Mutating a minibinder against an archaeal thioredoxin family protein

The target is a thioredoxin family protein from unclassified Candidatus Bathyarchaeota: MTDTYDIEELRRNSEPVSDYMSRVGGASSPFTRRLDEYALEKTAIQGLKRYVEDSVVIVFSAEWCPDCYRHVPVLSLISDATGLEVNVFGRLMRDAKNPKELWKIPPSPAEVKDFDVVRIPLIVVLNRDGAKIGEIVENPPEGQTLEEALRDILRKA

The starting minibinder is: MRRRRSRRERERLLRELMKFLEKMMREFEKMGMDEEEMRDLLDIFLSELMNSPDFEENLEEQMKMFQLMLENYRLYMEDRRRRR

Predicted starting complex, target first:
Amino acid sequence: MTDTYDIEELRRNSEPVSDYMSRVGGASSPFTRRLDEYALEKTAIQGLKRYVEDSVVIVFSAEWCPDCYRHVPVLSLISDATGLEVNVFGRLMRDAKNPKELWKIPPSPAEVKDFDVVRIPLIVVLNRDGAKIGEIVENPPEGQTLEEALRDILRKA
Amino acid sequence: MRRRRSRRERERLLRELMKFLEKMMREFEKMGMDEEEMRDLLDIFLSELMNSPDFEENLEEQMKMFQLMLENYRLYMEDRRRRR
């Protein structure tokens, strides 16, 4: 399996997390509520700042998915606080009548095939050469905040 | 360039939207969704609708998309329960 991706193409076909949040974040949206309620763990944020220029985060998100509106707003806060580049492929949909055809119907992005997306949100961390250095699937590991999980991925690379 | 709808036409669309929401509330109840889950999904739909610059002309399509989202939610949450 090659784990090298074309970052420029990914940037062109996705949207920055800030734009995503502007699009999904109406005043009563669960995305907005989470954004307003969450407080970043400061030690993890300071650790993350050391690595932000060397990394790009790619996220696959569906607006109807509770795990997505729980975690994607936090990624937006992390990006704002650290400068970490976070790009989102949103609007994932699956054919309810063909449950084995994951994420293959419009408006799902074609990139779901390239990343073999199964569970969402899928958060992929790439280095600046486009190599995958880690991922978070659905939730950070138990006992960790999302910012701590990201810090640990970037620190080990 | 599409002509803007009259007041009567907009009132008809609002009634159609309200009827659709009532139908969706019944679907939520059949699924056994709790109140918070129902509110979250409705808020997402309404946010998409309110952020659409041409919602009056896309209302039927947006309602169909919301039904698809609801079915996606149902299947995903059932799958998550089975995994626990």

All structures and binding effects described here come from computation, and none has been measured.

1. With Leu68Val + Tyr76Val, both in helix 3, the binder likely ranks below the starting design, which remains the parent sequence. Leu68 rests against target Met93 and Ile105, whereas valine only grazes Met93. Val76 still meets target Trp64 but loses tyrosine's contact with Cys65 and hydrogen bond to Glu138. Either shortened side chain could account for the drop.

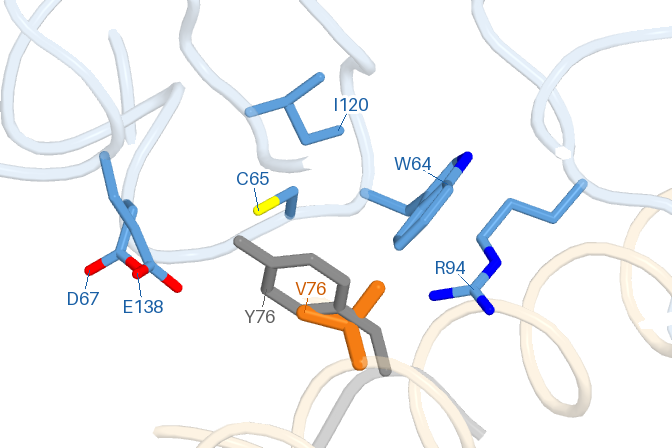
Tyr76Val near target Trp64, Cys65 and Glu138, with the old side chain gray, the new one orange and target residues blue. Throughout, dashed lines are the polar contacts of just the one model drawn; the discussion ignores those that don't recur across predictions.

2. Ile44Val alters helix 2, and the predicted grip stays about as it was. Valine, one carbon smaller, keeps target Pro30 and Glu63 and trades Tyr69 for Phe31, apparently an even exchange of aromatic neighbours. The parent sequence is unchanged.

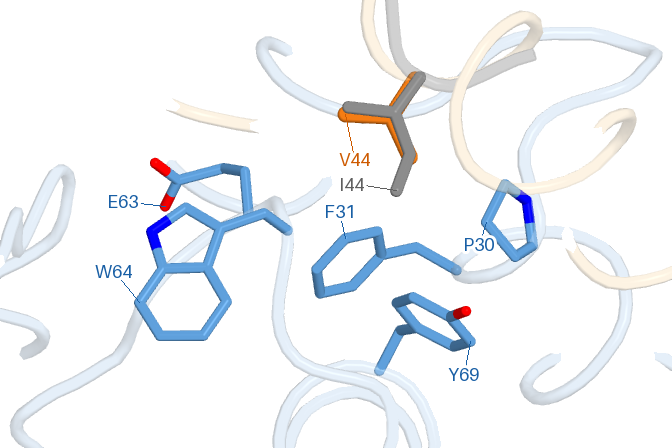
Ile44Val beside target Pro30, Phe31, Glu63 and Tyr69.

3. The Tyr73His + Tyr76Trp variant is predicted to bind more strongly than the parent sequence. His73 stays against target Pro66 and adds a hydrogen bond to the Trp64 backbone. Trp76 lays its larger ring against target Trp64 and Pro66, hydrogen bonding to Asp67 where tyrosine reached Glu138. Binder Ser47 and Asn51 gain bonds to the target backbone, while Asp43 and Arg80 lose salt bridges. Both mutations carry forward.

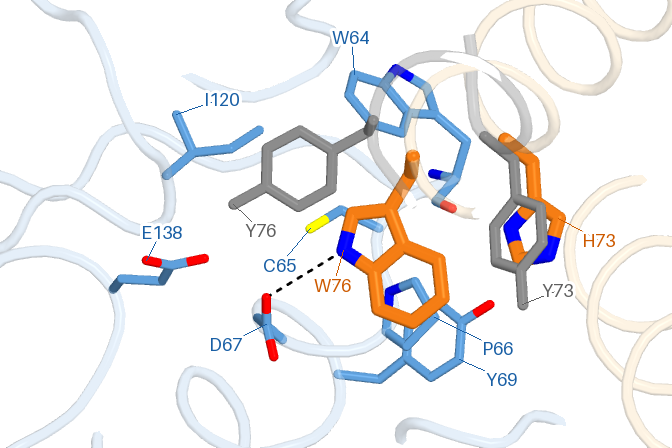
Tyr73His + Tyr76Trp with target Trp64, Pro66, Asp67 and Glu138.

4. With Ile44Val on this new background, the binder likely ranks above the parent sequence, and the mutation is kept. Both side chains touch target Pro30, Phe31, Glu63 and Tyr69, so local contacts don't explain the gain. Binder Ser47 adds a hydrogen bond to the target Gly25 backbone, suggesting that valine now lets the helix settle a little differently.

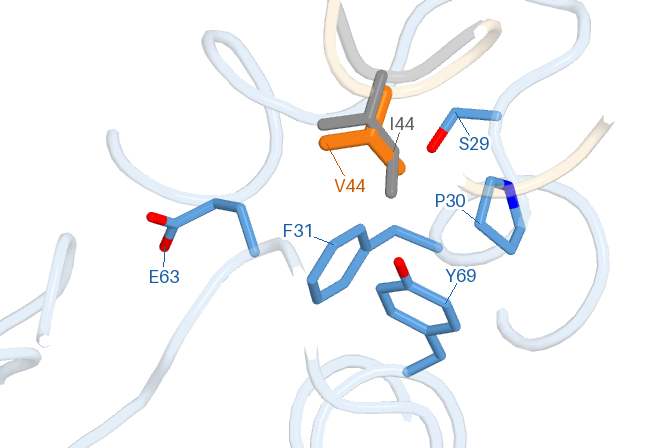
Ile44Val among target Ser29, Pro30, Phe31, Glu63 and Tyr69.

5. Val44Lys + Leu75Ile greatly loosens the modelled grip and is discarded. Lys44 makes no lasting contact, plausibly because a long, charged side chain fits poorly in valine's largely nonpolar site. Ile75 keeps target Ala96 but loses Pro99. The binder shifts on the target, and its Ser47 loses its hydrogen bonds to the target backbone.

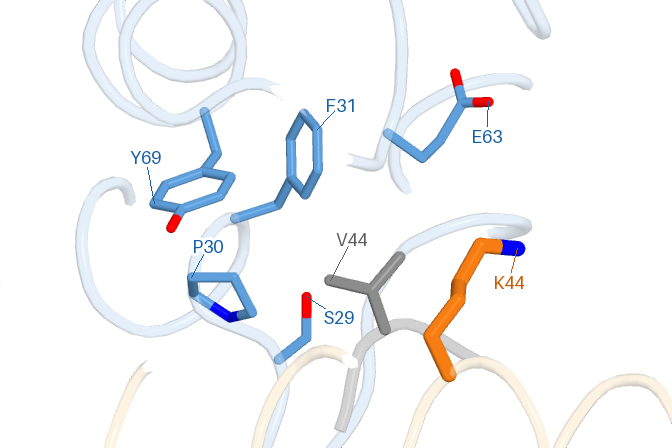
Val44Lys with target Pro30, Phe31, Glu63 and Tyr69.

6. The Asn72Phe + Leu75Met variant is expected to bind far more weakly than the parent sequence. Asn72 normally sits among target Trp64, Met93 and Arg94 and hydrogen bonds to the Arg94 backbone, which the bulkier phenylalanine side chain cannot do. That is a plausible cause, but the variant cannot be placed reliably on the target, and Met75 may contribute.

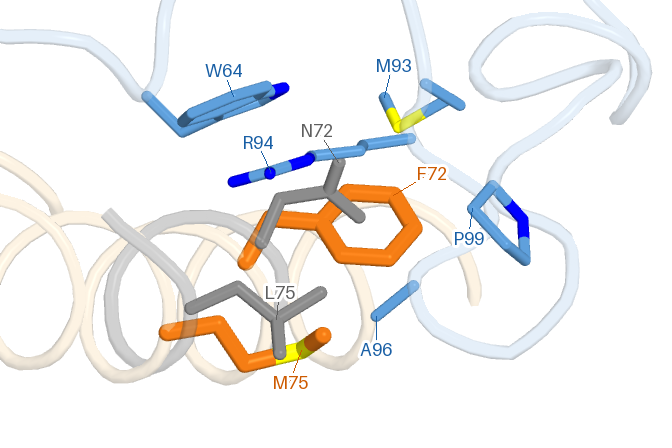
Asn72Phe + Leu75Met near target Trp64, Met93, Arg94 and Ala96.

7. With Glu71Asp, the binder likely ranks alongside the parent sequence, which stays in place. The shorter acid keeps the charge but only brushes target Ala96, so glutamate's contact there probably contributes little.

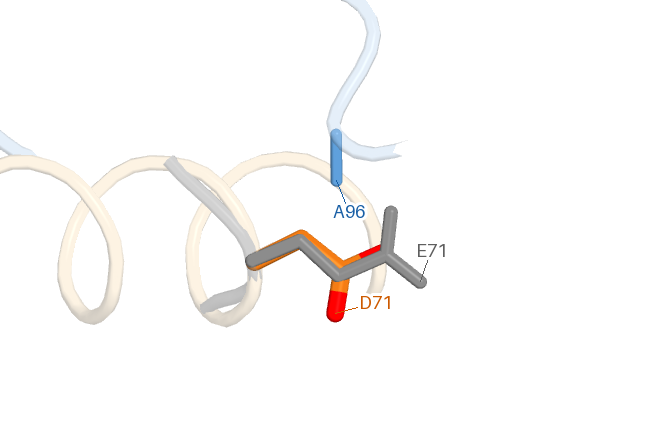
Glu71Asp next to target Ala96.

8. Glu48Lys reverses a charge on helix 2, and the predicted grip loosens. Glutamate forms salt bridges with target Arg23 and Arg91, despite lying near Glu63. Lysine pairs with Glu63 but brings positive charge close to Arg23, and binder Ser47 loses its bonds to target Arg23 and Gly26. The trade looks unfavourable, and Glu48 stays.

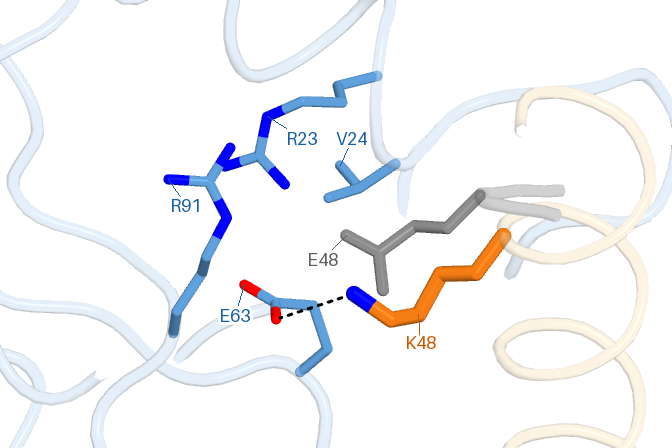
Glu48Lys among target Arg23, Val24, Glu63 and Arg91.

9. The His73Tyr reversion is predicted to bind less strongly than the parent sequence. Tyrosine still touches target Pro66 but lacks the hydrogen bond to the Trp64 backbone, and binder Ser47 loses bonds too. Since Trp76 is still present, this isolates a contribution from histidine, which is retained.

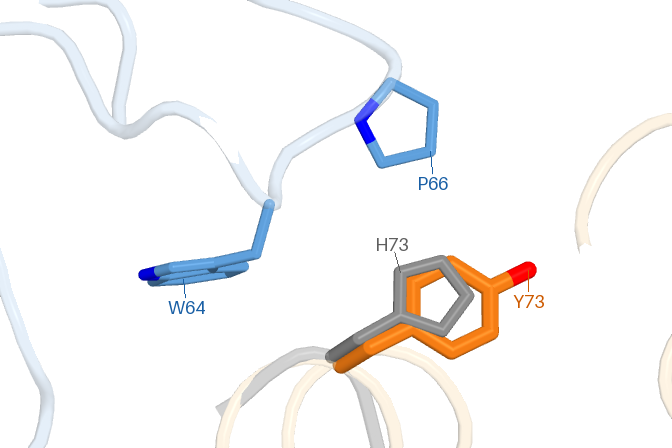
His73Tyr beside target Trp64 and Pro66.

10. With Leu41Ala + Asp79Asn, the binder likely ranks far below the parent sequence. Alanine no longer reaches target Trp64, and neutral asparagine gives up the salt bridge to target Arg119. Hydrophobic packing and a charge pair disappear together, so their costs can't be separated.

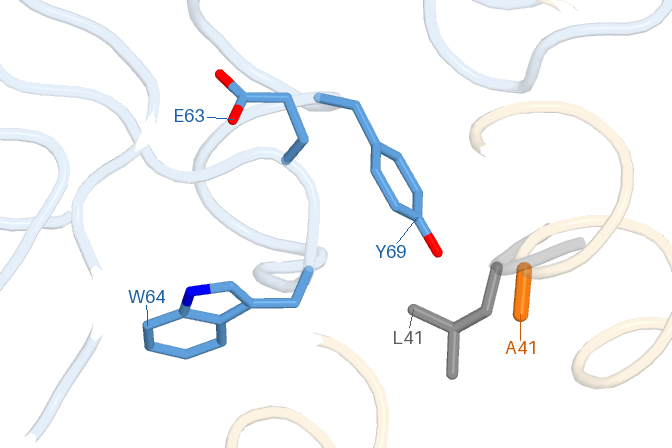
Leu41Ala with target Glu63, Trp64 and Tyr69.

11. Leu14Ile alters helix 1 and leaves the computed grip about the same. Neither side chain makes sustained contact with the target, which fits a neutral result. The mutation isn't kept.

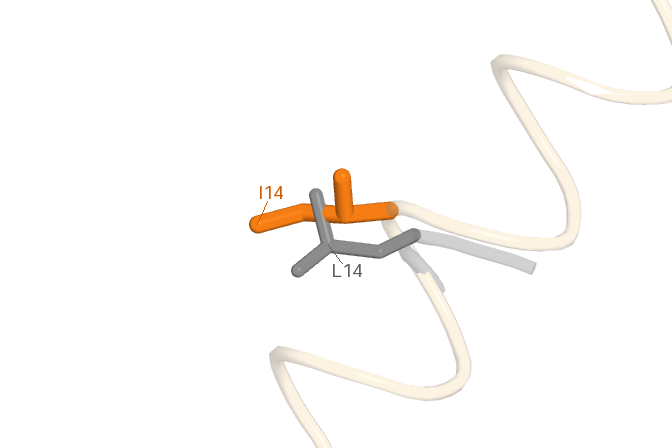
Leu14Ile, with no target residue close enough to draw.

12. The Met65Phe + Leu68Gly variant is predicted to bind more strongly and becomes the parent sequence. Phe65 keeps methionine's contacts with target Met93 and Pro107 and also reaches Arg91. Gly68 gives up target Ile105 and most of the Met93 contact. Binder Asn72 gains a hydrogen bond to target Trp64, Val44 reaches target Val24, and Trp76 swaps its bond to target Asp67 for contact with Cys65. Removing leucine may make room for the ring, but neither mutation is tested alone.

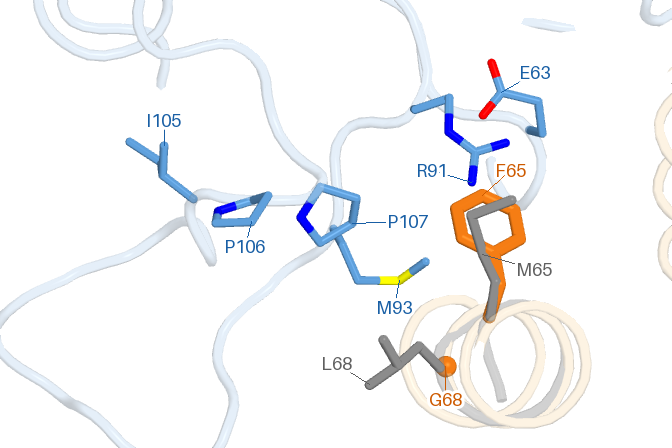
Met65Phe + Leu68Gly with target Arg91, Met93, Ile105 and Pro107.

13. With Asp43Asn + Ser47Ala, the binder likely ranks level with the parent sequence, which is retained. Alanine loses serine's hydrogen bonds to the backbone of target Arg23, Gly25 and Gly26. New bonds may compensate: Asn43 to target Ser28, Asn51 to target Gly25, and Trp76 to target Asp67. Serine is apparently replaceable, so its lost bonds in earlier steps need not explain those drops.

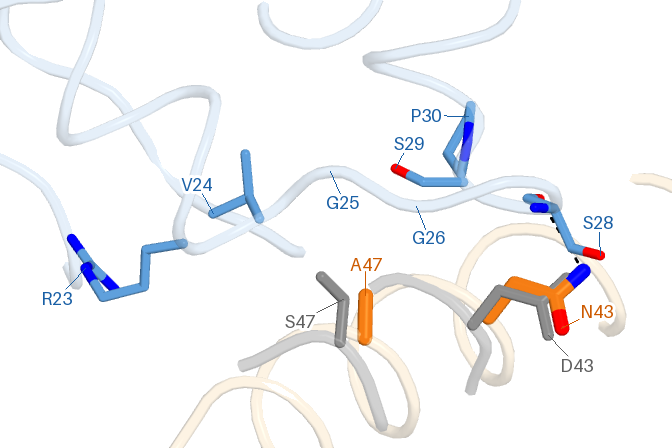
Asp43Asn + Ser47Ala along target Arg23, Gly25, Gly26 and Ser28.

14. Glu48Met removes a charge, and the expected grip is about unchanged. Methionine gives up the salt bridges to target Arg23 and Arg91 but lies against Val24 and Glu63. That packing, plus relief from repulsion by Glu63, may balance the loss. The parent sequence keeps glutamate.

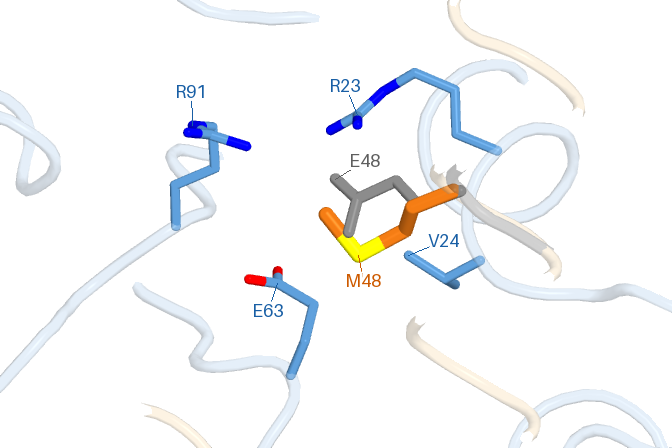
Glu48Met among target Arg23, Val24, Glu63 and Arg91.

15. The Leu41Tyr + His73Phe variant is predicted to bind far less strongly than the parent sequence. Phe73 touches target Pro66 but cannot make histidine's bond to the Trp64 backbone. Tyr41 touches Trp64 and bonds to that backbone itself, without rescuing the design. Losing histidine probably hurts, as in step 9, though the contacts don't explain the size of the drop.

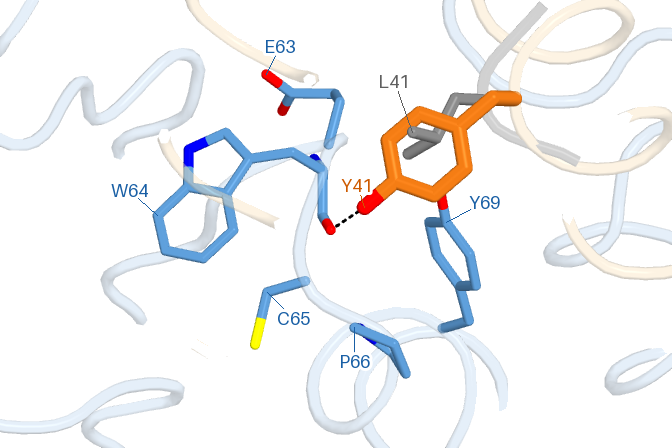
Leu41Tyr near target Glu63, Trp64, Pro66 and Tyr69.

16. With Asp40Ser, the binder likely ranks below the parent sequence. Serine preserves the contact with target Pro30 but loses the salt bridge to Arg33. No other contact changes, so that charge pair is the probable reason, and Asp40 stays.

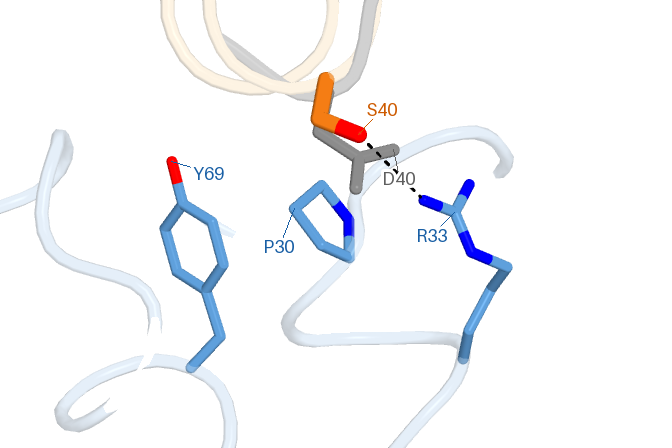
Asp40Ser beside target Pro30, Arg33 and Tyr69.

17. Asp43Asn + Glu48Met leaves the modelled grip about as it was. Asn43 adds a hydrogen bond to the target Ser28 backbone, while Met48 again exchanges salt bridges for packing against target Val24 and Glu63. Gains and losses seem to cancel, and neither mutation is kept.

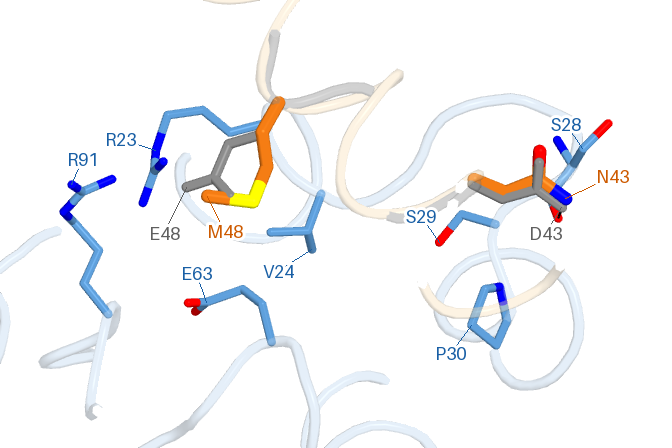
Asp43Asn + Glu48Met with target Arg23, Val24, Ser28, Glu63 and Arg91.

The best design overall comes from step 12, carries Ile44Val + Met65Phe + Leu68Gly + Tyr73His + Tyr76Trp, and is predicted to bind far better than the start, with a confidently modelled interface: MRRRRSRRERERLLRELMKFLEKMMREFEKMGMDEEEMRDLLDVFLSELMNSPDFEENLEEQMKFFQGMLENHRLWMEDRRRRR

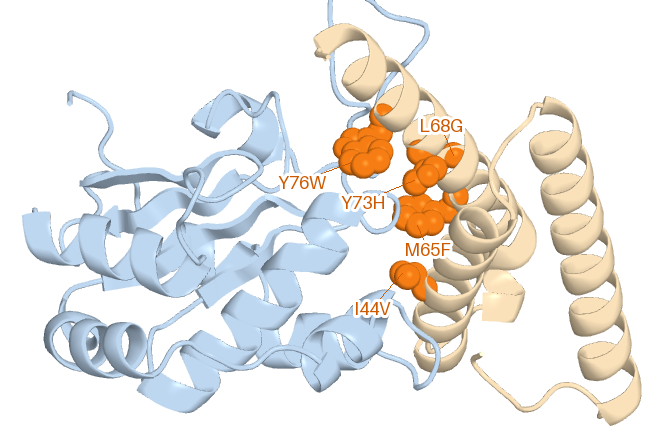
The final complex, with the target pale blue, the binder pale orange and side chains that differ from the start as orange spheres.

The predictions favour a binder whose helices 2 and 3 surround target Trp64 with both packing and hydrogen bonds. Histidine at binder position 73, bonding to the target backbone, has direct support. Leucine at 41, a small amide at 72, a large aromatic at 76, an acid at 79, and Phe65 paired with Gly68 are also favoured, though only on evidence from double mutations.

On helix 2, the predictions prefer an acid at 40 facing target Arg33 and a compact hydrophobic residue at 44. Binder position 48 accepts glutamate or methionine, and modest changes at 14, 71, and 43 together with 47 look neutral. They argue against lysine at 48, tyrosine at 73 and serine at 40, and, from paired mutations, against lysine at 44, phenylalanine at 72 or 73, valine at 76, and alanine or tyrosine at 41.